The starting design is a 122-residue nanobody that sits against a loop and the neighbouring helices of its target, a bacterial protein containing the DNA-binding domain of methylated-DNA-[protein]-cysteine S-methyltransferase.

Target sequence: MLSFKERVYTIVSSIPRGEILTYKQVARLAGGPRAYRAVGNILHRHTVATLPCHRVIRSDGSIGGYQWGKQKKKRLLLKEGVKV

Starting design: DVQLVESGGGLVQPGGSLRLSCAASGFTSSLEVMGWFRQAPGKEREFIGAISISRGRIFYAVSVKGRFTISRDNSKNTLYLQMNSLRPEDTAVYYCAADTYDPRTGIEEIYWGQGTLVTVSS

The predicted pose of the binder on its target:
Amino acid sequence: MLSFKERVYTIVSSIPRGEILTYKQVARLAGGPRAYRAVGNILHRHTVATLPCHRVIRSDGSIGGYQWGKQKKKRLLLKEGVKV
Amino acid sequence: DVQLVESGGGLVQPGGSLRLSCAASGFTSSLEVMGWFRQAPGKEREFIGAISISRGRIFYAVSVKGRFTISRDNSKNTLYLQMNSLRPEDTAVYYCAADTYDPRTGIEEIYWGQGTLVTVSS
């Protein structure tokens, strides 16, 4: 049985450069449509993996909480040609 | 009203090819992502790949990259999965999914088709 975390990793690892998904989209595709906060936790703890977690963004105003991390995430996405 | 109808499944020999289709109809919400999943007996549904409708960008799971190709016919609102170099491990029911957004209500929802069976066997 694949865990929810493993399904999230499979989906996120598939996101190509220049494309994005939202945390809610990843949650629905991973089979846990209400578990988007868990997706956020999985990906933010991802500091340990090579997943392209910067390609997953919040659609609902995820501006709070980060100072320098949010700007760096925006710069990475802009470098990949994604408008945020 | 809302329907996703998969077709094109069948029996094929190892090394063969099949093309699956998914016709989407009855949607009043914006289609944001369409994708393919599969489920072998006794296993969890496995993500295969998807297309972002607005950008046309295509995502593939590592397990199928290089063998499967996703494409879309915008004029017919149909998603395709071209499967090449098929293996017995690809035997599964293949499902189409559509992830939607309704800008009027803010509701986001995923819809699933009924599936089409692909059997890869000698």

Numbering runs sequentially along each chain, without an antibody scheme. The binder's CDR2 gathers Ser52, Arg55, Arg57 and Phe59 around Glu19 in the target loop. Its CDR3 brings Asp99, Glu108 and Ile110 to Arg28 on a target helix, while framework residues Phe37, Glu44 and Phe47 rest on target Leu29, Met1 and Ile11, respectively.

All structures and binding outcomes here are computed, not measured. Each variant is compared with the reference, the best design so far.

## Variant 1: Ser52→Arg

Q: Does Ser52→Arg compromise recognition of the target?

A: No, predicted recognition improves greatly. Serine at this CDR2 position hydrogen-bonds to target Glu19. Arginine forms a salt bridge with that glutamate and also reaches target Ile20, lying against it and hydrogen-bonding to its backbone. Length and positive charge probably both help. This variant becomes the reference.

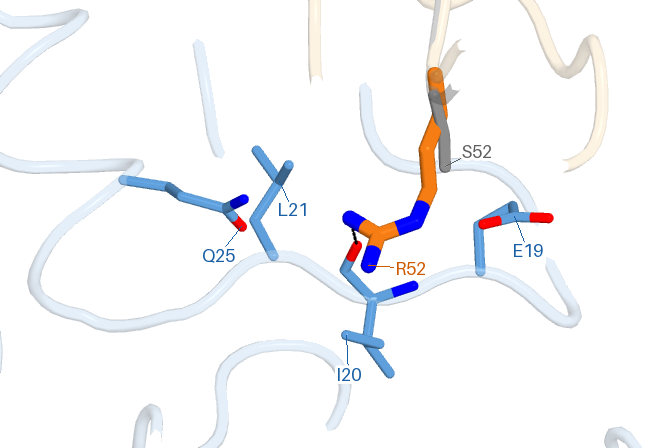
Ser52→Arg, with the old side chain gray, the new one orange, and target Glu19, Ile20, Leu21 and Gln25 blue. The close-ups each come from a single predicted structure, whose polar contacts are dashed; the text goes by what most predictions agree on, which may be fewer bonds.

## Variant 2: Arg55→Thr

Q: What does Arg55→Thr do to the binder's affinity?

A: Nothing meaningful; predicted affinity holds steady. In CDR2, the salt bridge to target Glu19 becomes a hydrogen bond, and packing against that residue persists. With the binder's Arg52 already pairing with the glutamate, another charge may add little. The reference keeps Arg55.

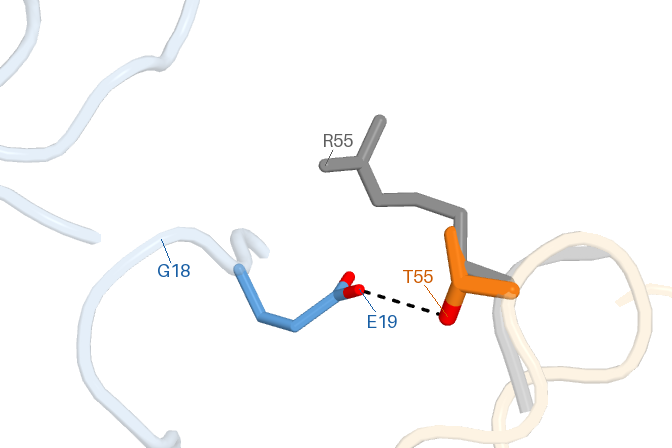
Arg55→Thr beside target Gly18 and Glu19.

## Variant 3: Asp99→Ala

Q: Is the Asp99→Ala variant likely to gain or lose affinity?

A: It is predicted to lose a great deal. The CDR3 aspartate lies against target Arg28 and forms a salt bridge with it. Alanine has no charge to offer, which plausibly explains why the variant cannot be placed reliably on the target. Asp99 stays.

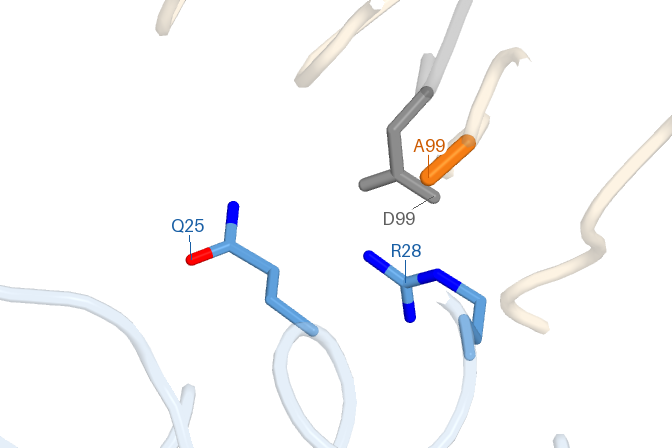
Asp99→Ala near target Gln25 and Arg28.

## Variant 4: Val33→Leu

Q: Does Val33→Leu favour or disfavour binding?

A: It favours binding in the prediction. Valine in CDR1 only grazes target Leu21 and Gln25, whereas the longer leucine settles against Leu21. Some packing disappears elsewhere: binder Phe47 with target Thr10, binder Arg55 with target Glu19, and binder Ile110 with target Leu29. The closer hydrophobic fit appears to outweigh these losses, and Leu33 joins Arg52 in the reference.

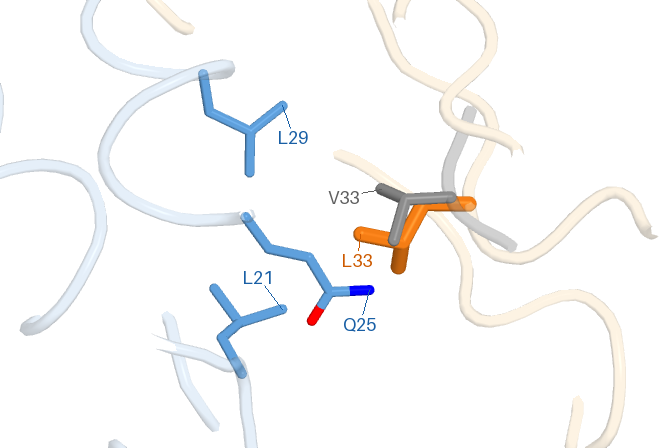
Val33→Leu with target Leu21, Gln25 and Leu29.

## Variant 5: Phe59→Ile

Q: Is binding lost with Phe59→Ile?

A: Yes, predicted binding declines sharply. The CDR2 phenylalanine spreads across target Ser14, Ile15, Pro16, Glu19 and Leu21, where a helix runs into the loop. Isoleucine gives no dependable complex. It is hydrophobic too, but its smaller, branched side chain probably cannot cover the same surface as a flat ring. Phe59 stays.

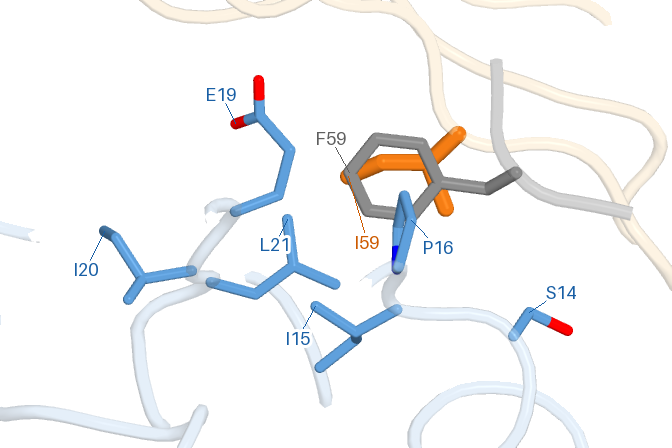
Phe59→Ile against target Ser14, Ile15, Pro16, Glu19 and Leu21.

## Variant 6: Arg57→Gly

Q: Does Arg57→Gly make a better binder, a worse binder, or an equivalent one?

A: An equivalent one, as modelled. This CDR2 arginine leans on target Pro16 and Glu19 and hydrogen-bonds to the backbone of target Arg17. Glycine retains only a faint touch on Glu19, so those contacts seem to bring little net benefit. The reference is unchanged.

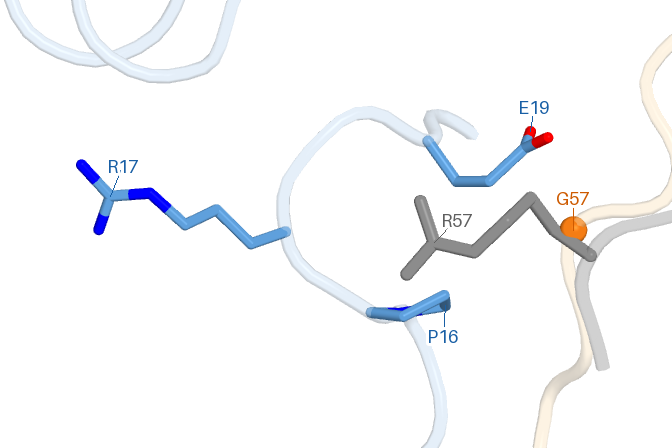
Arg57→Gly beside target Pro16, Arg17 and Glu19.

## Variant 7: Phe59→His

Q: Does Phe59→His compromise recognition of the target?

A: Yes, predicted recognition is severely compromised. Histidine keeps a flat ring where phenylalanine meets target Ile15, Pro16 and Leu21, yet no convincing arrangement emerges. Its smaller, more polar ring is probably a poor partner for these nonpolar residues. The mutation is dropped.

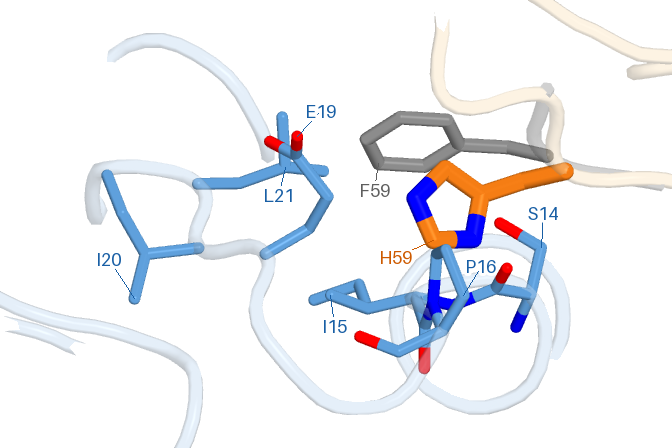
Phe59→His, laid onto the reference's pose, with target Ile15, Pro16, Glu19 and Leu21.

## Variant 8: Glu108→Leu

Q: What does Glu108→Leu do to affinity for the target?

A: It lowers predicted affinity substantially. The CDR3 glutamate both presses against target Arg28 and forms a salt bridge with it. With leucine, the binder's placement becomes uncertain. Since leucine offers comparable bulk, the missing negative charge is the likelier cause. Glu108 stays.

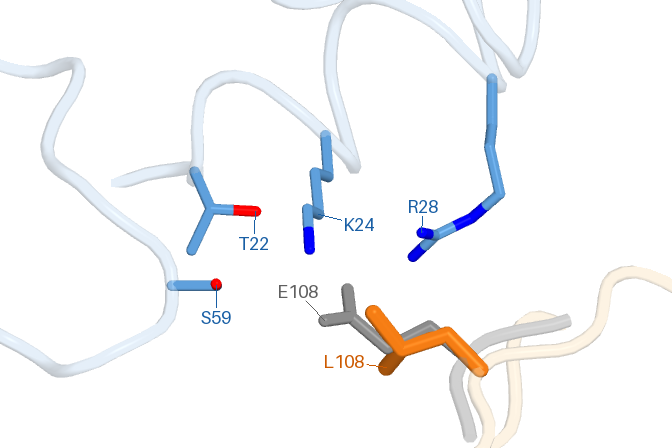
Glu108→Leu with the target's Thr22, Lys24, Arg28 and Ser59.

## Variant 9: Phe59→Asn

Q: Should the Phe59→Asn variant gain or lose affinity?

A: It is expected to lose heavily. Phenylalanine's broad contact with the target's helix end and loop gives way to an unreliable complex. Asparagine's short, polar amide presumably covers little of this patch and is costly to remove from water. The reference stands.

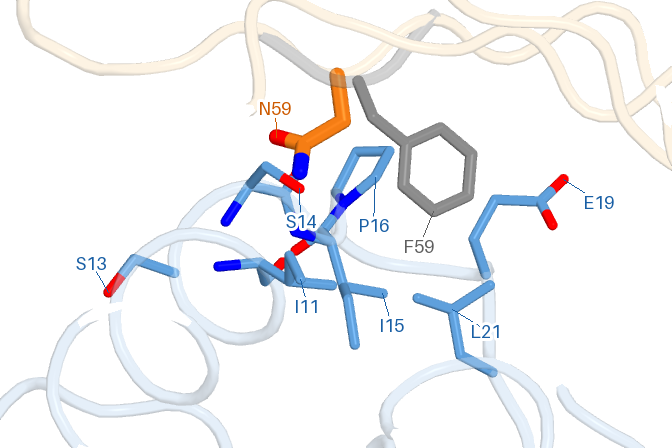
Phe59→Asn, superimposed on the reference's pose, near target Ser14, Ile15, Pro16, Glu19 and Leu21.

## Variant 10: Glu109→Ser

Q: Is binding favoured or disfavoured by Glu109→Ser?

A: Neither, according to the prediction. Glutamate and serine alike only brush target Arg28. Unlike its CDR3 neighbour Glu108, this glutamate forms no salt bridge there, suggesting that the placement of a negative charge matters more than its mere presence. The reference keeps Glu109.

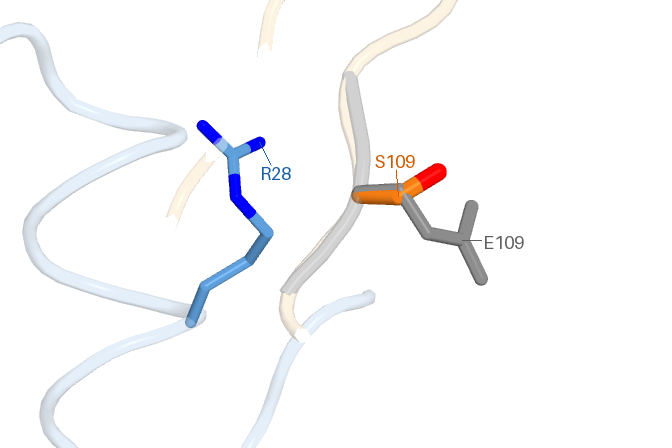
Glu109→Ser near target Arg28.

## Variant 11: Ile110→Asn

Q: Is binding lost with Ile110→Asn?

A: Yes, modelled binding falls steeply. In the reference, this CDR3 isoleucine rests against target Arg28, whose long side chain offers nonpolar surface as well as charge. Asparagine leaves the binder without a clear position, perhaps because a small polar group cannot replace that packing. Ile110 stays.

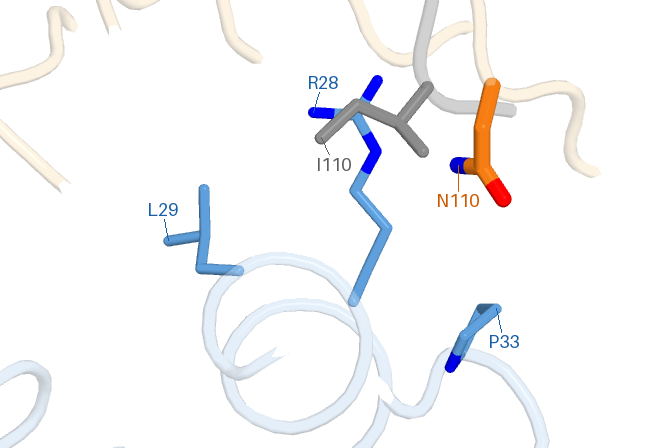
Ile110→Asn with target Arg28, Leu29 and Pro33.

## Variant 12: Ile110→Tyr

Q: How does Ile110→Tyr rate: better binder, worse binder, or equivalent?

A: A much worse binder, by prediction. A large ring replaces isoleucine beside target Arg28, and no trustworthy complex results. Together with asparagine, this suggests a preference for a compact, nonpolar side chain, although the contacts do not establish a clash. The mutation is set aside.

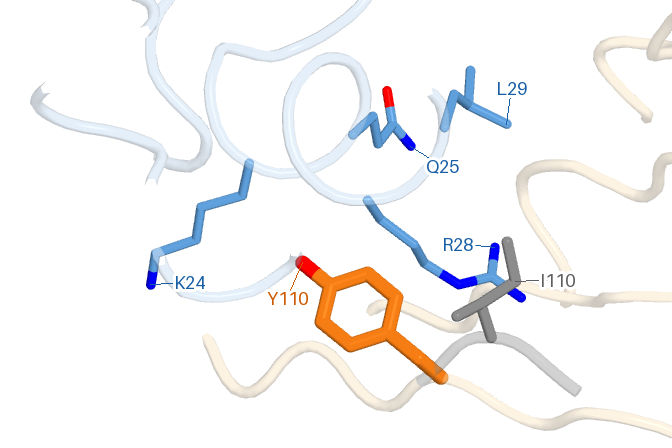
Ile110→Tyr beside target Lys24, Gln25, Arg28 and Leu29.

## Variant 13: Asp99→Gln

Q: Does Asp99→Gln compromise recognition?

A: Yes, computed recognition suffers badly. Glutamine can form hydrogen bonds but cannot reproduce aspartate's salt bridge with target Arg28, and the binder's orientation is left in doubt. As with alanine, lost charge is the simplest explanation, though the extra length may also matter. Asp99 is retained.

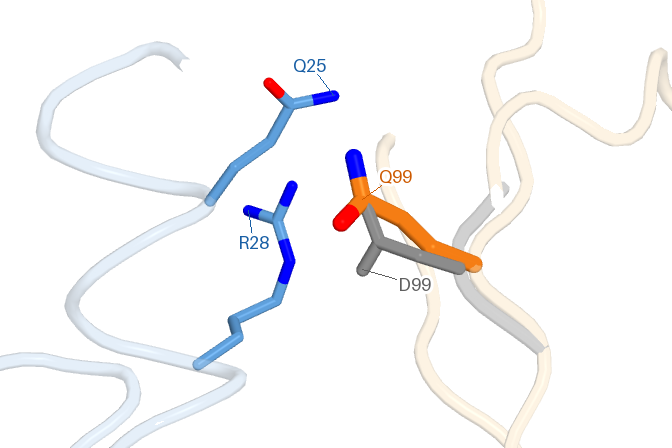
Asp99→Gln, laid onto the reference's pose, with target Gln25 and Arg28.

## Variant 14: Arg52→Gly

Q: What happens to affinity with Arg52→Gly?

A: Predicted affinity drops sharply. Arginine supplies packing and a salt bridge at target Glu19, plus a hydrogen bond to the backbone of target Ile20. Glycine has no side chain for these roles and may also loosen CDR2; the variant has no well-defined fit. Arg52 stays.

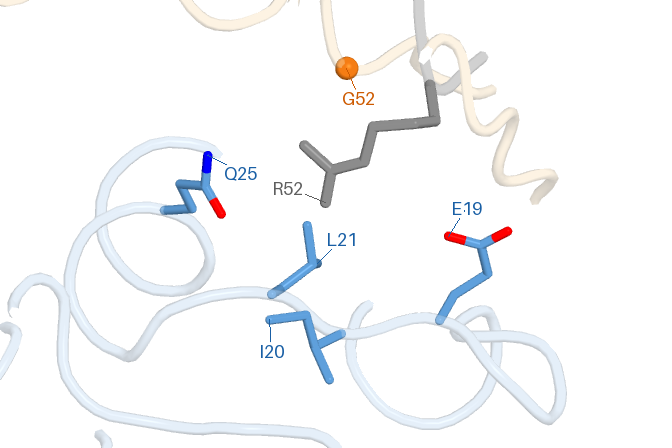
Arg52→Gly near target Glu19, Ile20, Leu21 and Gln25.

## Variant 15: Arg57→Lys

Q: Is the Arg57→Lys variant likely to gain or lose affinity?

A: Likely neither; computed affinity holds. Lysine keeps the positive charge and still lies against target Glu19, but gives up the contact with target Pro16 and the hydrogen bond to the backbone of target Arg17. As with glycine, these appear dispensable. The reference keeps Arg57.

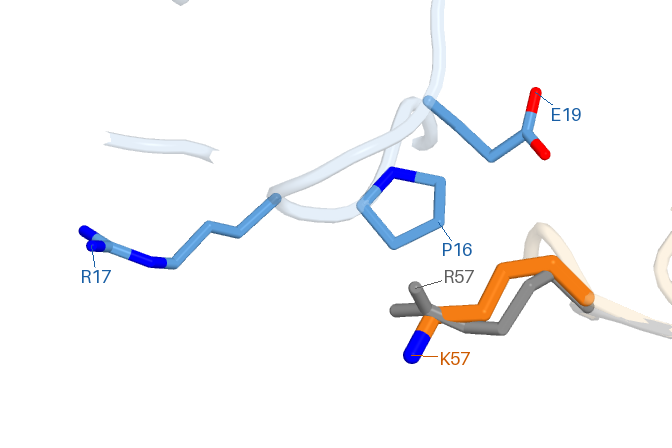
Arg57→Lys with target Pro16, Arg17 and Glu19.

## Variant 16: Phe59→Ser

Q: Does Phe59→Ser favour or disfavour binding?

A: It strongly disfavours predicted binding, and no reliable placement is found. Small, polar serine probably leaves bare the surface that phenylalanine covers around target Ile15, Pro16 and Leu21. Like the other replacements here, it points to a need for a large hydrophobic ring. Phe59 remains.

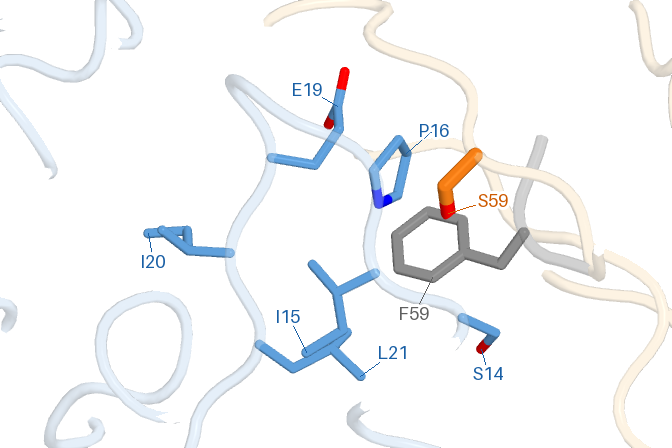
Phe59→Ser beside target Ser14, Ile15, Pro16, Glu19 and Leu21.

## Variant 17: Arg55→Thr

Q: Is binding lost with Arg55→Thr, now that the reference carries Leu33?

A: No, predicted binding is preserved. A hydrogen bond again replaces the salt bridge to target Glu19, and binder Arg57 also loses its packing against target Pro16. The charge at position 55 seems optional in both backgrounds. The reference is unchanged.

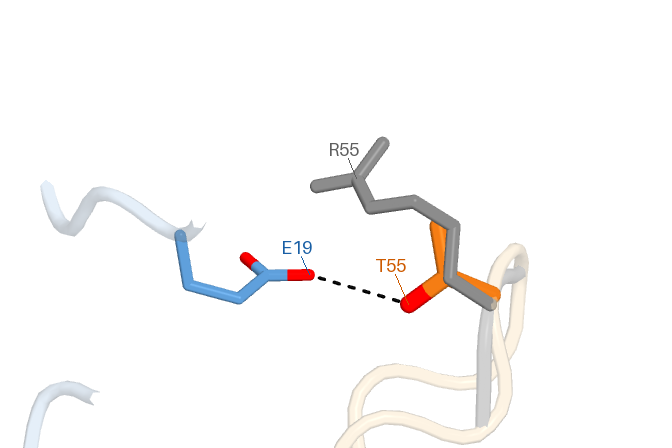
Arg55→Thr next to target Glu19.

## The best design and what the target wants

The best design is Val33→Leu/Ser52→Arg. It is predicted to bind far better than the start, and its interface is modelled with confidence.

Final sequence: DVQLVESGGGLVQPGGSLRLSCAASGFTSSLELMGWFRQAPGKEREFIGAIRISRGRIFYAVSVKGRFTISRDNSKNTLYLQMNSLRPEDTAVYYCAADTYDPRTGIEEIYWGQGTLVTVSS

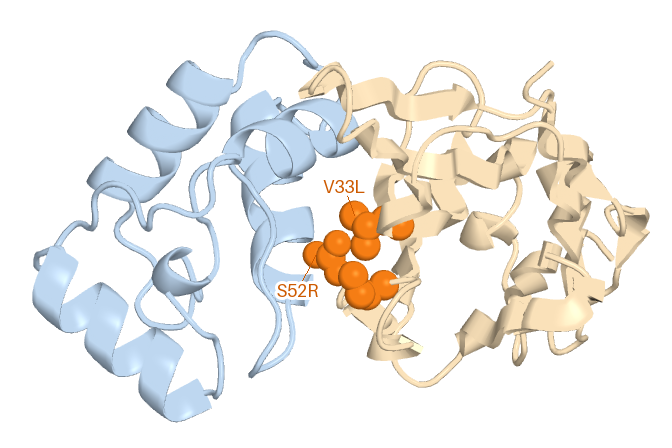
The whole final complex, with the target pale blue, the binder pale orange, and the Val33→Leu/Ser52→Arg side chains as orange spheres.

Along the target loop, the predictions favour a long, positive arginine at binder position 52, reaching target Glu19 and the backbone of Ile20. They favour phenylalanine at 59 to cover target Ile15, Pro16 and Leu21, and leucine over valine at 33 to meet Leu21 as well. Around the target's helical Arg28, they favour acidic side chains at binder positions 99 and 108, with a compact hydrophobic isoleucine at 110.

The changes to avoid, on these predictions, are shortening residue 52, putting a smaller or polar side chain at 59, neutralising 99 or 108, and placing a polar or bulky aromatic residue at 110. Binder positions 55, 57 and 109 tolerate the mutations tried, making them the likeliest places to vary the sequence while preserving predicted binding.